The target is a haloacid dehalogenase from Candidatus Bathyarchaeota archaeon.

Target sequence: MNNALEKIIKSATEDLRDREEARDEALGRARRARMLSKQAIQYLHTYETEKASENLEEASKLLSEIIDYADGHRELLFFNQVEDARQEFAEASILFSIN

Starting nanobody sequence: QVQLQESGGGLVQPGGSLRLSCAASGRIYGILQSSWFRQAPGKEREFVATAWKSDTNTFYADSVQGRFTVSRDNAKNTVYLQMNSLKPEDTAVYYCAIIARTPSGPVPQYWGQGTQVTVSS

Predicted structure:
Amino acid sequence: MNNALEKIIKSATEDLRDREEARDEALGRARRARMLSKQAIQYLHTYETEKASENLEEASKLLSEIIDYADGHRELLFFNQVEDARQEFAEASILFSIN
Amino acid sequence: QVQLQESGGGLVQPGGSLRLSCAASGRIYGILQSSWFRQAPGKEREFVATAWKSDTNTFYADSVQGRFTVSRDNAKNTVYLQMNSLKPEDTAVYYCAIIARTPSGPVPQYWGQGTQVTVSS
């Protein structure tokens, strides 16, 4: 096996590992952002606006960090779990904006 | 006391562009969320766009997706709505709303007075 093929295999292996790590970090953040957004909606229904604000600030931070991990791994932005988290956060954000 | 002043509305031809501005004054420690709403004659106020602290967490109504862009200048405490490819259906009074941290906390929401946008031949 020549040196060029060995370099290609090594590069592909490192790229796969990097994608798996970015995927795990993104999915963990997406799950938490979605849960915080759901809790914020509940807080808004009971007029606990400061608690909703705290949840949505953290959810916003988590979603922004997913975008940072997606630099070089743009496929992460299209995972169902990430889209679900963004949609839940959007619903909570719109509800927060009218309260 | 926080006050919002919208500007940038006016009369524009279909396909044209406008940039709305919303300047916040008063004692604020930062804008948590900024939103744009609009109300056409005889209709209920509808959501147009929202953004959290950064432009990366922005959301748009389906009717404006791809044509409108929210941005902000934190140094000026000013929020912008760039409206491109305007249609007669975009005719409305546009309202800016923000939630900001103040000495009294992040509640309640603050509203501007509105600025008229008219899209007509």

Every structure and binding outcome here is a computational prediction, and nothing has been measured.

## Design 1: positions 52 and 99

The p.Trp52Asp/p.Ile99Ala mutations are predicted to severely compromise affinity for the target. In the parent sequence, the best binder so far (numbered sequentially), CDR2 Trp52 lies against target Leu56, Glu57, Ser60, Phe89, Ser93 and Phe96 and hydrogen-bonds to Ser93. CDR3 Ile99 also touches target Phe96. The variant has no reliable pose, plausibly because both mutations remove hydrophobic surface and aspartate brings negative charge near target Glu57.

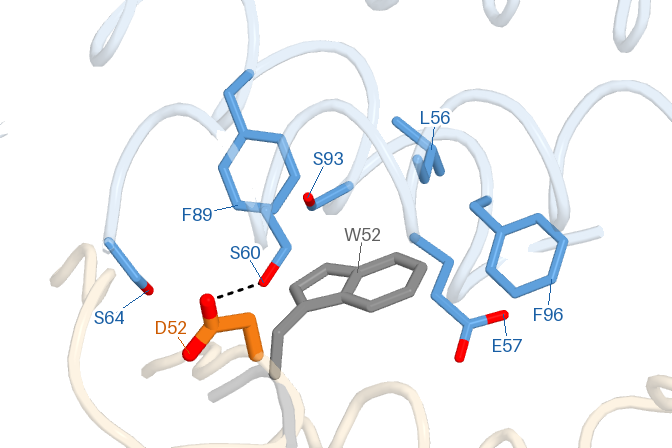
The p.Trp52Asp site, with the old side chain gray, the new one orange and target residues, including Leu56, Glu57, Phe89 and Phe96, blue. Only one of the repeated predictions is pictured each time, with dashes for its possible hydrogen bonds; the discussion ignores those that don't recur across predictions.

## Design 2: positions 106 and 109

In summary, p.Pro106Thr/p.Gln109Tyr is a large predicted setback. In the parent's CDR3, Pro106 rests on target Glu50, while Gln109 touches target Ser97 and hydrogen-bonds to its backbone. Threonine may loosen the loop, and tyrosine may fit poorly, but no dependable complex emerges to test either idea.

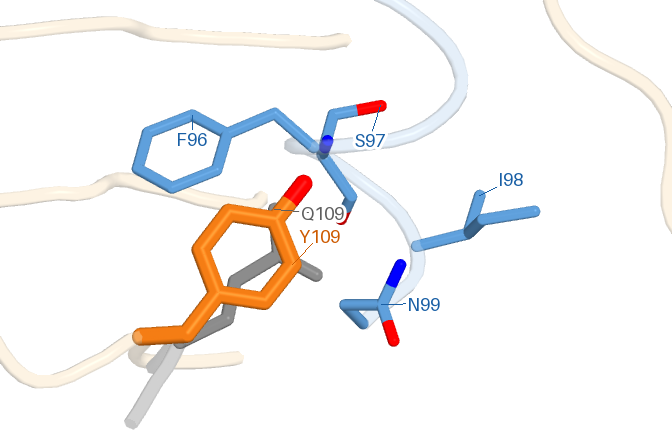
The p.Gln109Tyr mutation overlaid on the parent pose, near target Phe96, Ser97 and Asn99.

## Design 3: positions 35, 54 and 59

The thing to know about p.Ser35Thr/p.Ser54Tyr/p.Phe59Gly is that it weakens the predicted interaction. Binder Ser35 (CDR1) and Ser54 (CDR2) only graze target Ser97 and Ser64, respectively, whereas CDR2 Phe59 sits against target Phe89 and Ala90. Losing that aromatic ring is a likely cost, although the variant's placement is uncertain and either enlarged serine could contribute.

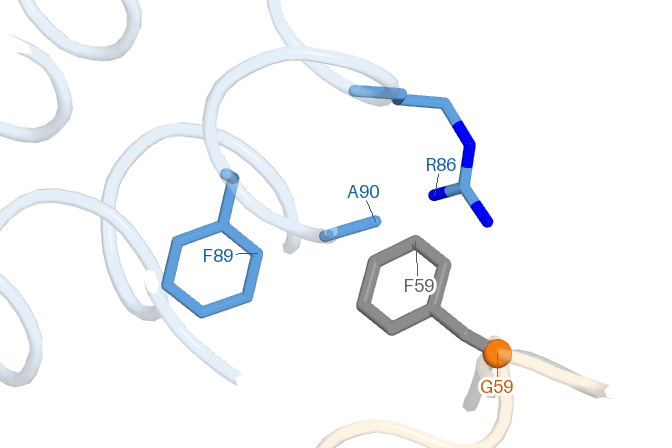
The p.Phe59Gly mutation overlaid on the parent pose, beside target Arg86, Phe89 and Ala90.

## Design 4: positions 57 and 109

The predicted effect of p.Asn57Asp/p.Gln109Val on binding is strongly unfavorable, and no convincing pose is found. CDR2 Asn57 hydrogen-bonds to target Ser60, including its backbone, and Ser64, and touches target Phe89. Aspartate has a similar shape but cannot donate hydrogen bonds, and its charge is costly to bury. Valine's side chain, meanwhile, cannot replace the bond from binder Gln109 to the target Ser97 backbone.

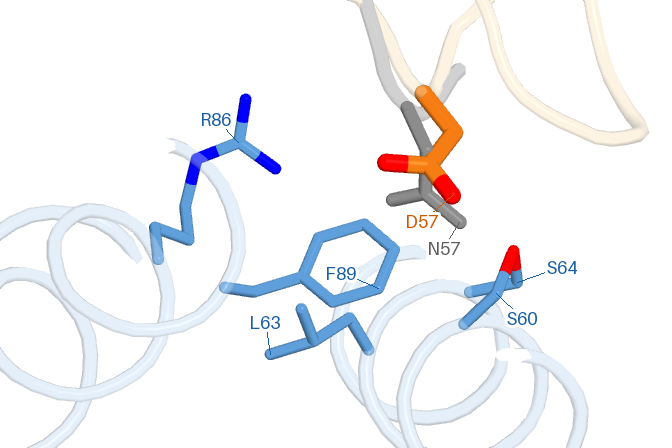
The p.Asn57Asp mutation overlaid on the parent pose, among target Ser60, Leu63, Ser64 and Phe89.

## Design 5: positions 32, 35 and 101

The modelled grip of the p.Leu32Trp/p.Ser35Asn/p.Arg101Leu variant on the target loosens sharply. CDR1 Leu32 rests against target Glu57, and CDR3 Arg101 forms a salt bridge with the same glutamate. Leucine cannot keep that charge pair, while tryptophan and asparagine add bulk to CDR1. Without a trustworthy pose, these possible causes cannot be separated.

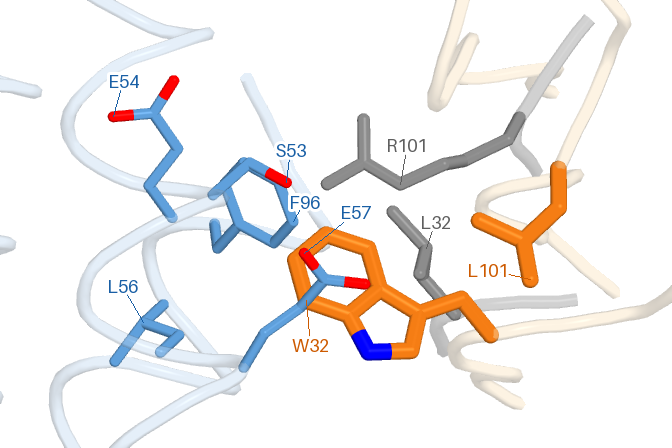
The p.Leu32Trp/p.Arg101Leu mutations overlaid on the parent pose, around target Ser53, Glu57 and Phe96.

## Design 6: positions 54 and 106

Predicted binding strength for p.Ser54Asn/p.Pro106Arg is much higher than for the parent sequence, and both mutations are carried forward. The local contacts do not explain this. Binder Asn54 has no consistent partner, and Arg106 only brushes target Glu50, where proline packed. A positive charge may suit this acidic neighborhood, but no salt bridge appears there.

Elsewhere, binder Arg101 gains a hydrogen bond to target Ser53 and binder Val107 reaches target Phe96, while binder Thr56 gives up its bond to target Ser64 and its packing on Ile67. CDR3 may simply settle better.

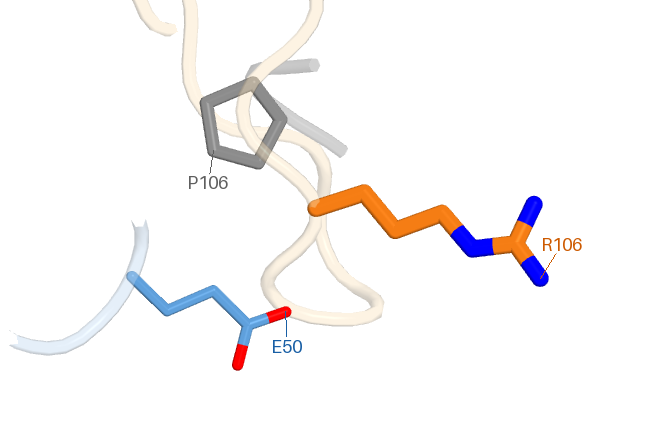
The p.Pro106Arg site beside target Glu50, with the old binder overlaid on the new pose.

## Design 7: positions 56 and 57

The p.Thr56Leu/p.Asn57Asp mutations are expected to compromise affinity heavily, and the complex cannot be placed reliably. CDR2 Thr56 now only skims target Ser64, so it has little contact to lose. Binder Asn57 still bonds to target Ser60 and Ser64. The echo of design 4 suggests that charge is unwelcome there, although aspartate is never tested alone.

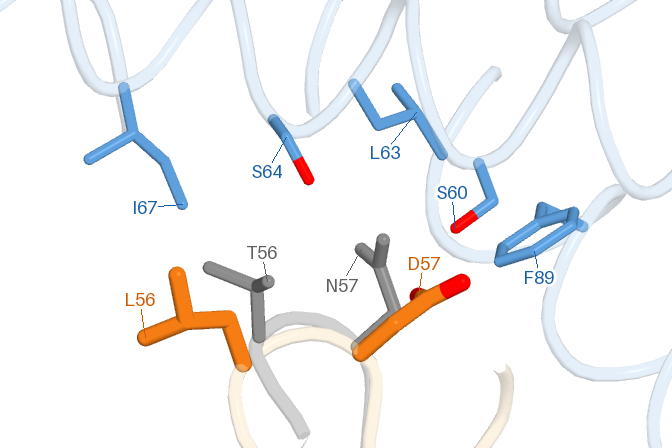
The p.Thr56Leu/p.Asn57Asp mutations overlaid on the parent pose, near target Ser60, Ser64, Ile67 and Phe89.

## Design 8: positions 54, 57 and 106

Taken together, p.Asn54Ser/p.Asn57Leu/p.Arg106Pro amounts to a predicted setback. Binder Leu57 trades asparagine's hydrogen bonds for packing on target Ser60, Leu63 and Phe89. The restored Ser54 and Pro106 return to their original contacts. Binder Arg101 loses its bond to target Ser53, and CDR1 Gln33 loses contact with target Phe96 and its bond to the Ser97 backbone. Because this undoes design 6, the decline need not come from leucine.

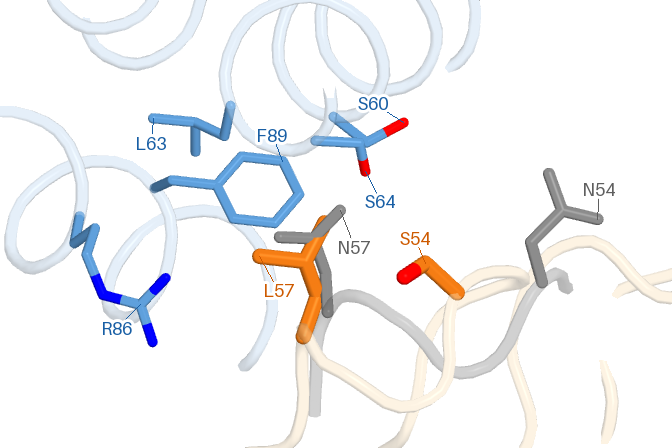
The p.Asn54Ser/p.Asn57Leu sites, with target Ser60, Leu63, Ser64 and Phe89.

## Design 9: positions 33, 99 and 101

The main point about p.Gln33Ile/p.Ile99Leu/p.Arg101His is that it greatly weakens the modelled interaction, leaving no credible pose. Binder Gln33 hydrogen-bonds to the backbone of target Ser93 and Ser97, which an isoleucine side chain cannot do. Histidine, shorter than arginine and mostly neutral, probably cannot maintain the links to target Ser53 and Glu57. Leucine also reshapes binder position 99, which touches target Phe96, Ser97 and Asn99.

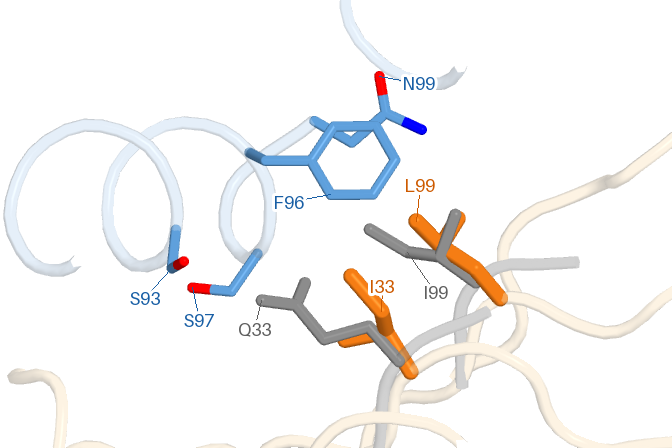
The p.Gln33Ile/p.Ile99Leu mutations overlaid on the parent pose, facing target Ser93, Phe96, Ser97 and Asn99.

## Design 10: positions 35 and 106

For p.Ser35Leu/p.Arg106Pro, the computed effect on binding is very unfavorable. Binder Ser35 only grazes target Ser97, but a light contact does not guarantee room for leucine. Replacing binder Arg106, near target Glu50, may also surrender some of design 6's gain. The pose is too uncertain to tell.

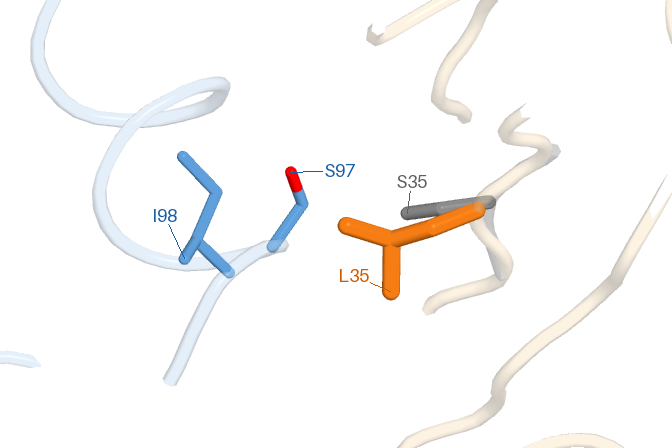
The p.Ser35Leu mutation overlaid on the parent pose, next to target Ser97 and Ile98.

## Design 11: positions 56, 59 and 107

The predicted hold of the p.Thr56Ser/p.Phe59Met/p.Val107Asp variant loosens greatly, with no dependable complex. CDR3 Val107 nestles against target Thr49, Glu50 and Phe96, so aspartate would put a negative charge beside both a glutamate and an aromatic ring. Flexible methionine may also substitute poorly for binder Phe59 against target Phe89, Ala90 and Ser93. The change at peripheral Thr56 looks milder.

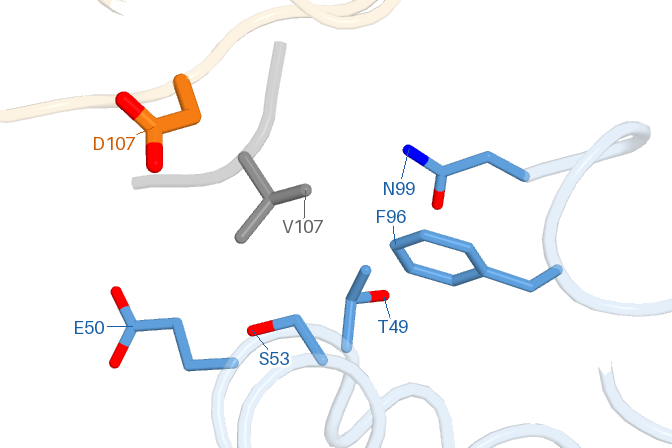
The p.Val107Asp mutation overlaid on the parent pose, among target Thr49, Glu50 and Phe96.

## Design 12: positions 32, 35 and 59

Computed binding strength for p.Leu32Tyr/p.Ser35Ile/p.Phe59Leu falls far below that of the parent sequence, and the pose is unresolved. Binder Leu32 fits against target Glu57 and Phe96, where tyrosine may be too large, and isoleucine could crowd binder position 35. Leucine keeps position 59 hydrophobic but lacks the flat ring that lay against target Phe89.

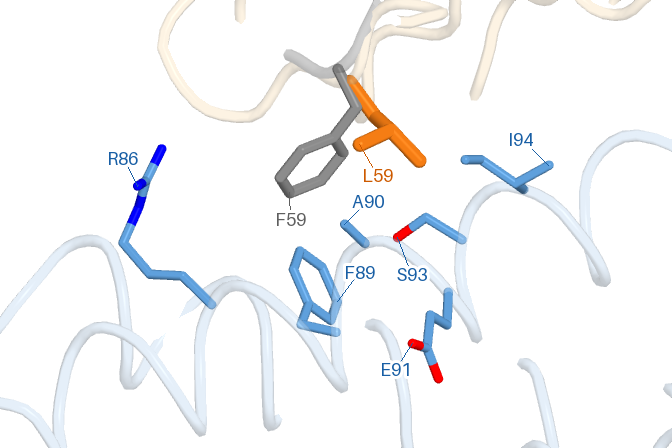
The p.Phe59Leu mutation overlaid on the parent pose, beside target Phe89, Ala90 and Ser93.

## Design 13: positions 33 and 57

The p.Gln33Thr/p.Asn57Thr mutations markedly compromise predicted affinity, and the binder finds no reliable placement. Both positions stay polar, but hydrogen bonds also require reach and geometry. Threonine is probably too short to replace binder Gln33 at the backbone of target Ser93 and Ser97, and may not reproduce the bonds from binder Asn57 to target Ser60 and Ser64.

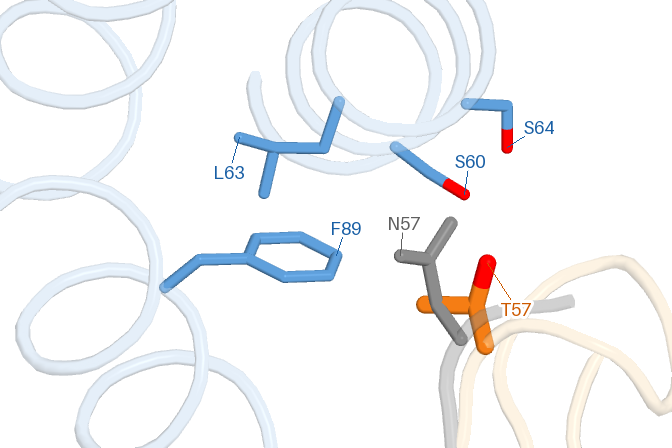
The p.Asn57Thr mutation overlaid on the parent pose, near target Ser60, Leu63, Ser64 and Phe89.

## Design 14: positions 57, 100 and 109

In sum, p.Asn57Leu/p.Ala100Asp/p.Gln109His is a predicted improvement, and it becomes the parent sequence. Binder Leu57 again exchanges hydrogen bonds for packing on target Ser60, Leu63 and Phe89, this time with Asn54 and Arg106 retained. Binder His109 bonds to the backbone of target Phe96 instead of Ser97, and packs against target Phe96 and Asn99. CDR3 Asp100, like the alanine before it, makes no consistent contact.

Binder Val107 also gains target Ser53, while binder Gln33 loses its contacts with target Phe96 and Ser97. The new packing plausibly outweighs these losses, though no single mutation can be credited.

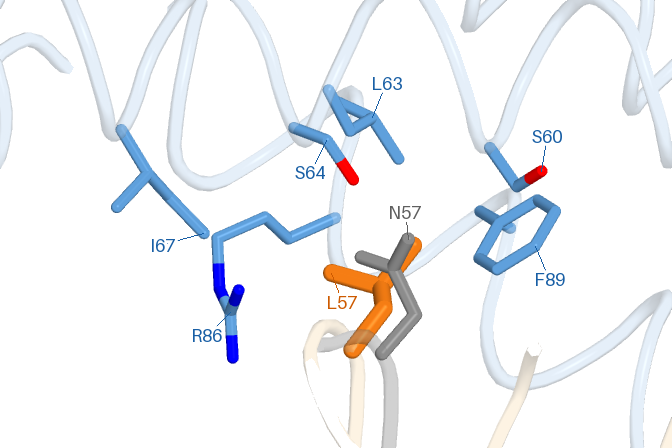
The p.Asn57Leu site, with target Ser60, Leu63, Ser64 and Phe89.

## Design 15: positions 35 and 99

What matters about p.Ser35Tyr/p.Ile99Tyr is that it drastically weakens the predicted interaction. Binder Ser35 lies near target Ser97, and binder Ile99 rests on target Phe96. Tyrosines at both positions probably overfill the space against this stretch of helix, although no trustworthy pose is available to show a clash.

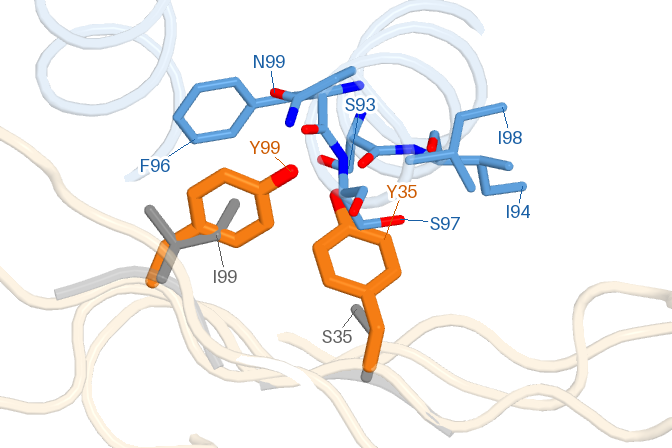
The p.Ser35Tyr/p.Ile99Tyr mutations overlaid on the parent pose, facing target Ser93, Phe96, Ser97 and Ile98.

## Design 16: positions 57 and 99

The predicted effect of p.Leu57Val/p.Ile99Val on binding is favorable, and both mutations are kept. Binder Val57 still packs on target Leu63 and Phe89 but touches Ser64 in place of Ser60. Binder Val99 retains target Phe96.

Binder Gln33 regains packing on target Ser97, and Trp52 loses packing on target Ser93. Binder Lys53 gives up its salt bridge with target Glu57 and lies against target Ser60 and Lys61. The smaller hydrophobic side chains may let the surfaces settle together, though their contributions are not separated.

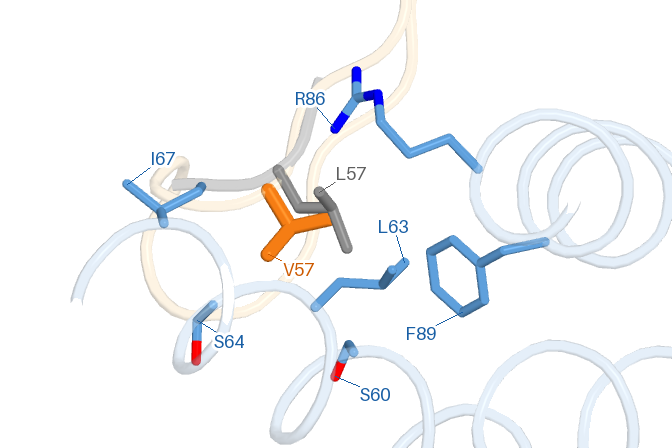
The p.Leu57Val site, with target Ser60, Leu63, Ser64 and Phe89.

## What this target wants from a binder

Design 16 is the best overall, with a confidently modelled interface and predicted binding far above the start. It carries p.Ser54Asn/p.Asn57Val/p.Ile99Val/p.Ala100Asp/p.Pro106Arg/p.Gln109His.

Final sequence: QVQLQESGGGLVQPGGSLRLSCAASGRIYGILQSSWFRQAPGKEREFVATAWKNDTVTFYADSVQGRFTVSRDNAKNTVYLQMNSLKPEDTAVYYCAIVDRTPSGRVPHYWGQGTQVTVSS

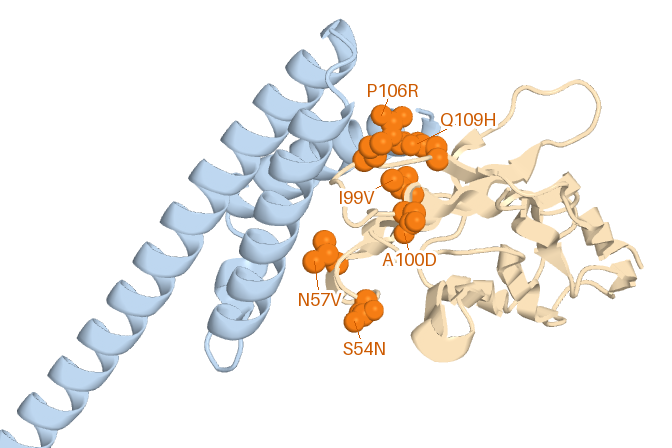
The whole final complex, with the target pale blue, the binder pale orange and side chains that differ from the start as orange spheres.

The predictions favor hydrophobic coverage of a largely helical surface. Binder Trp52 spans target Phe89 and Phe96, with Phe59 and a compact nonpolar residue at 57 beside the former, and Leu32, Val99, Val107 and His109 around the latter. Framework Phe37 and Phe47 cover target Ile98 and Ile94, respectively, and are never varied.

They also favor polar side chains with the right reach: binder Arg101 for target Ser53 and Glu57, Gln33 for the target Ser93 backbone, and His109 for the target Phe96 backbone. Binder Asn54 and Arg106 are worth keeping as a pair, although their contacts do not explain the benefit.

The predictions disfavor aspartate at binder positions 52, 57 and 107, anything larger than serine at 35, large aromatics at 32 and 99, and replacing Gln33, Phe59 or Arg101. Every design changes several residues, so these preferences are inferred from combinations.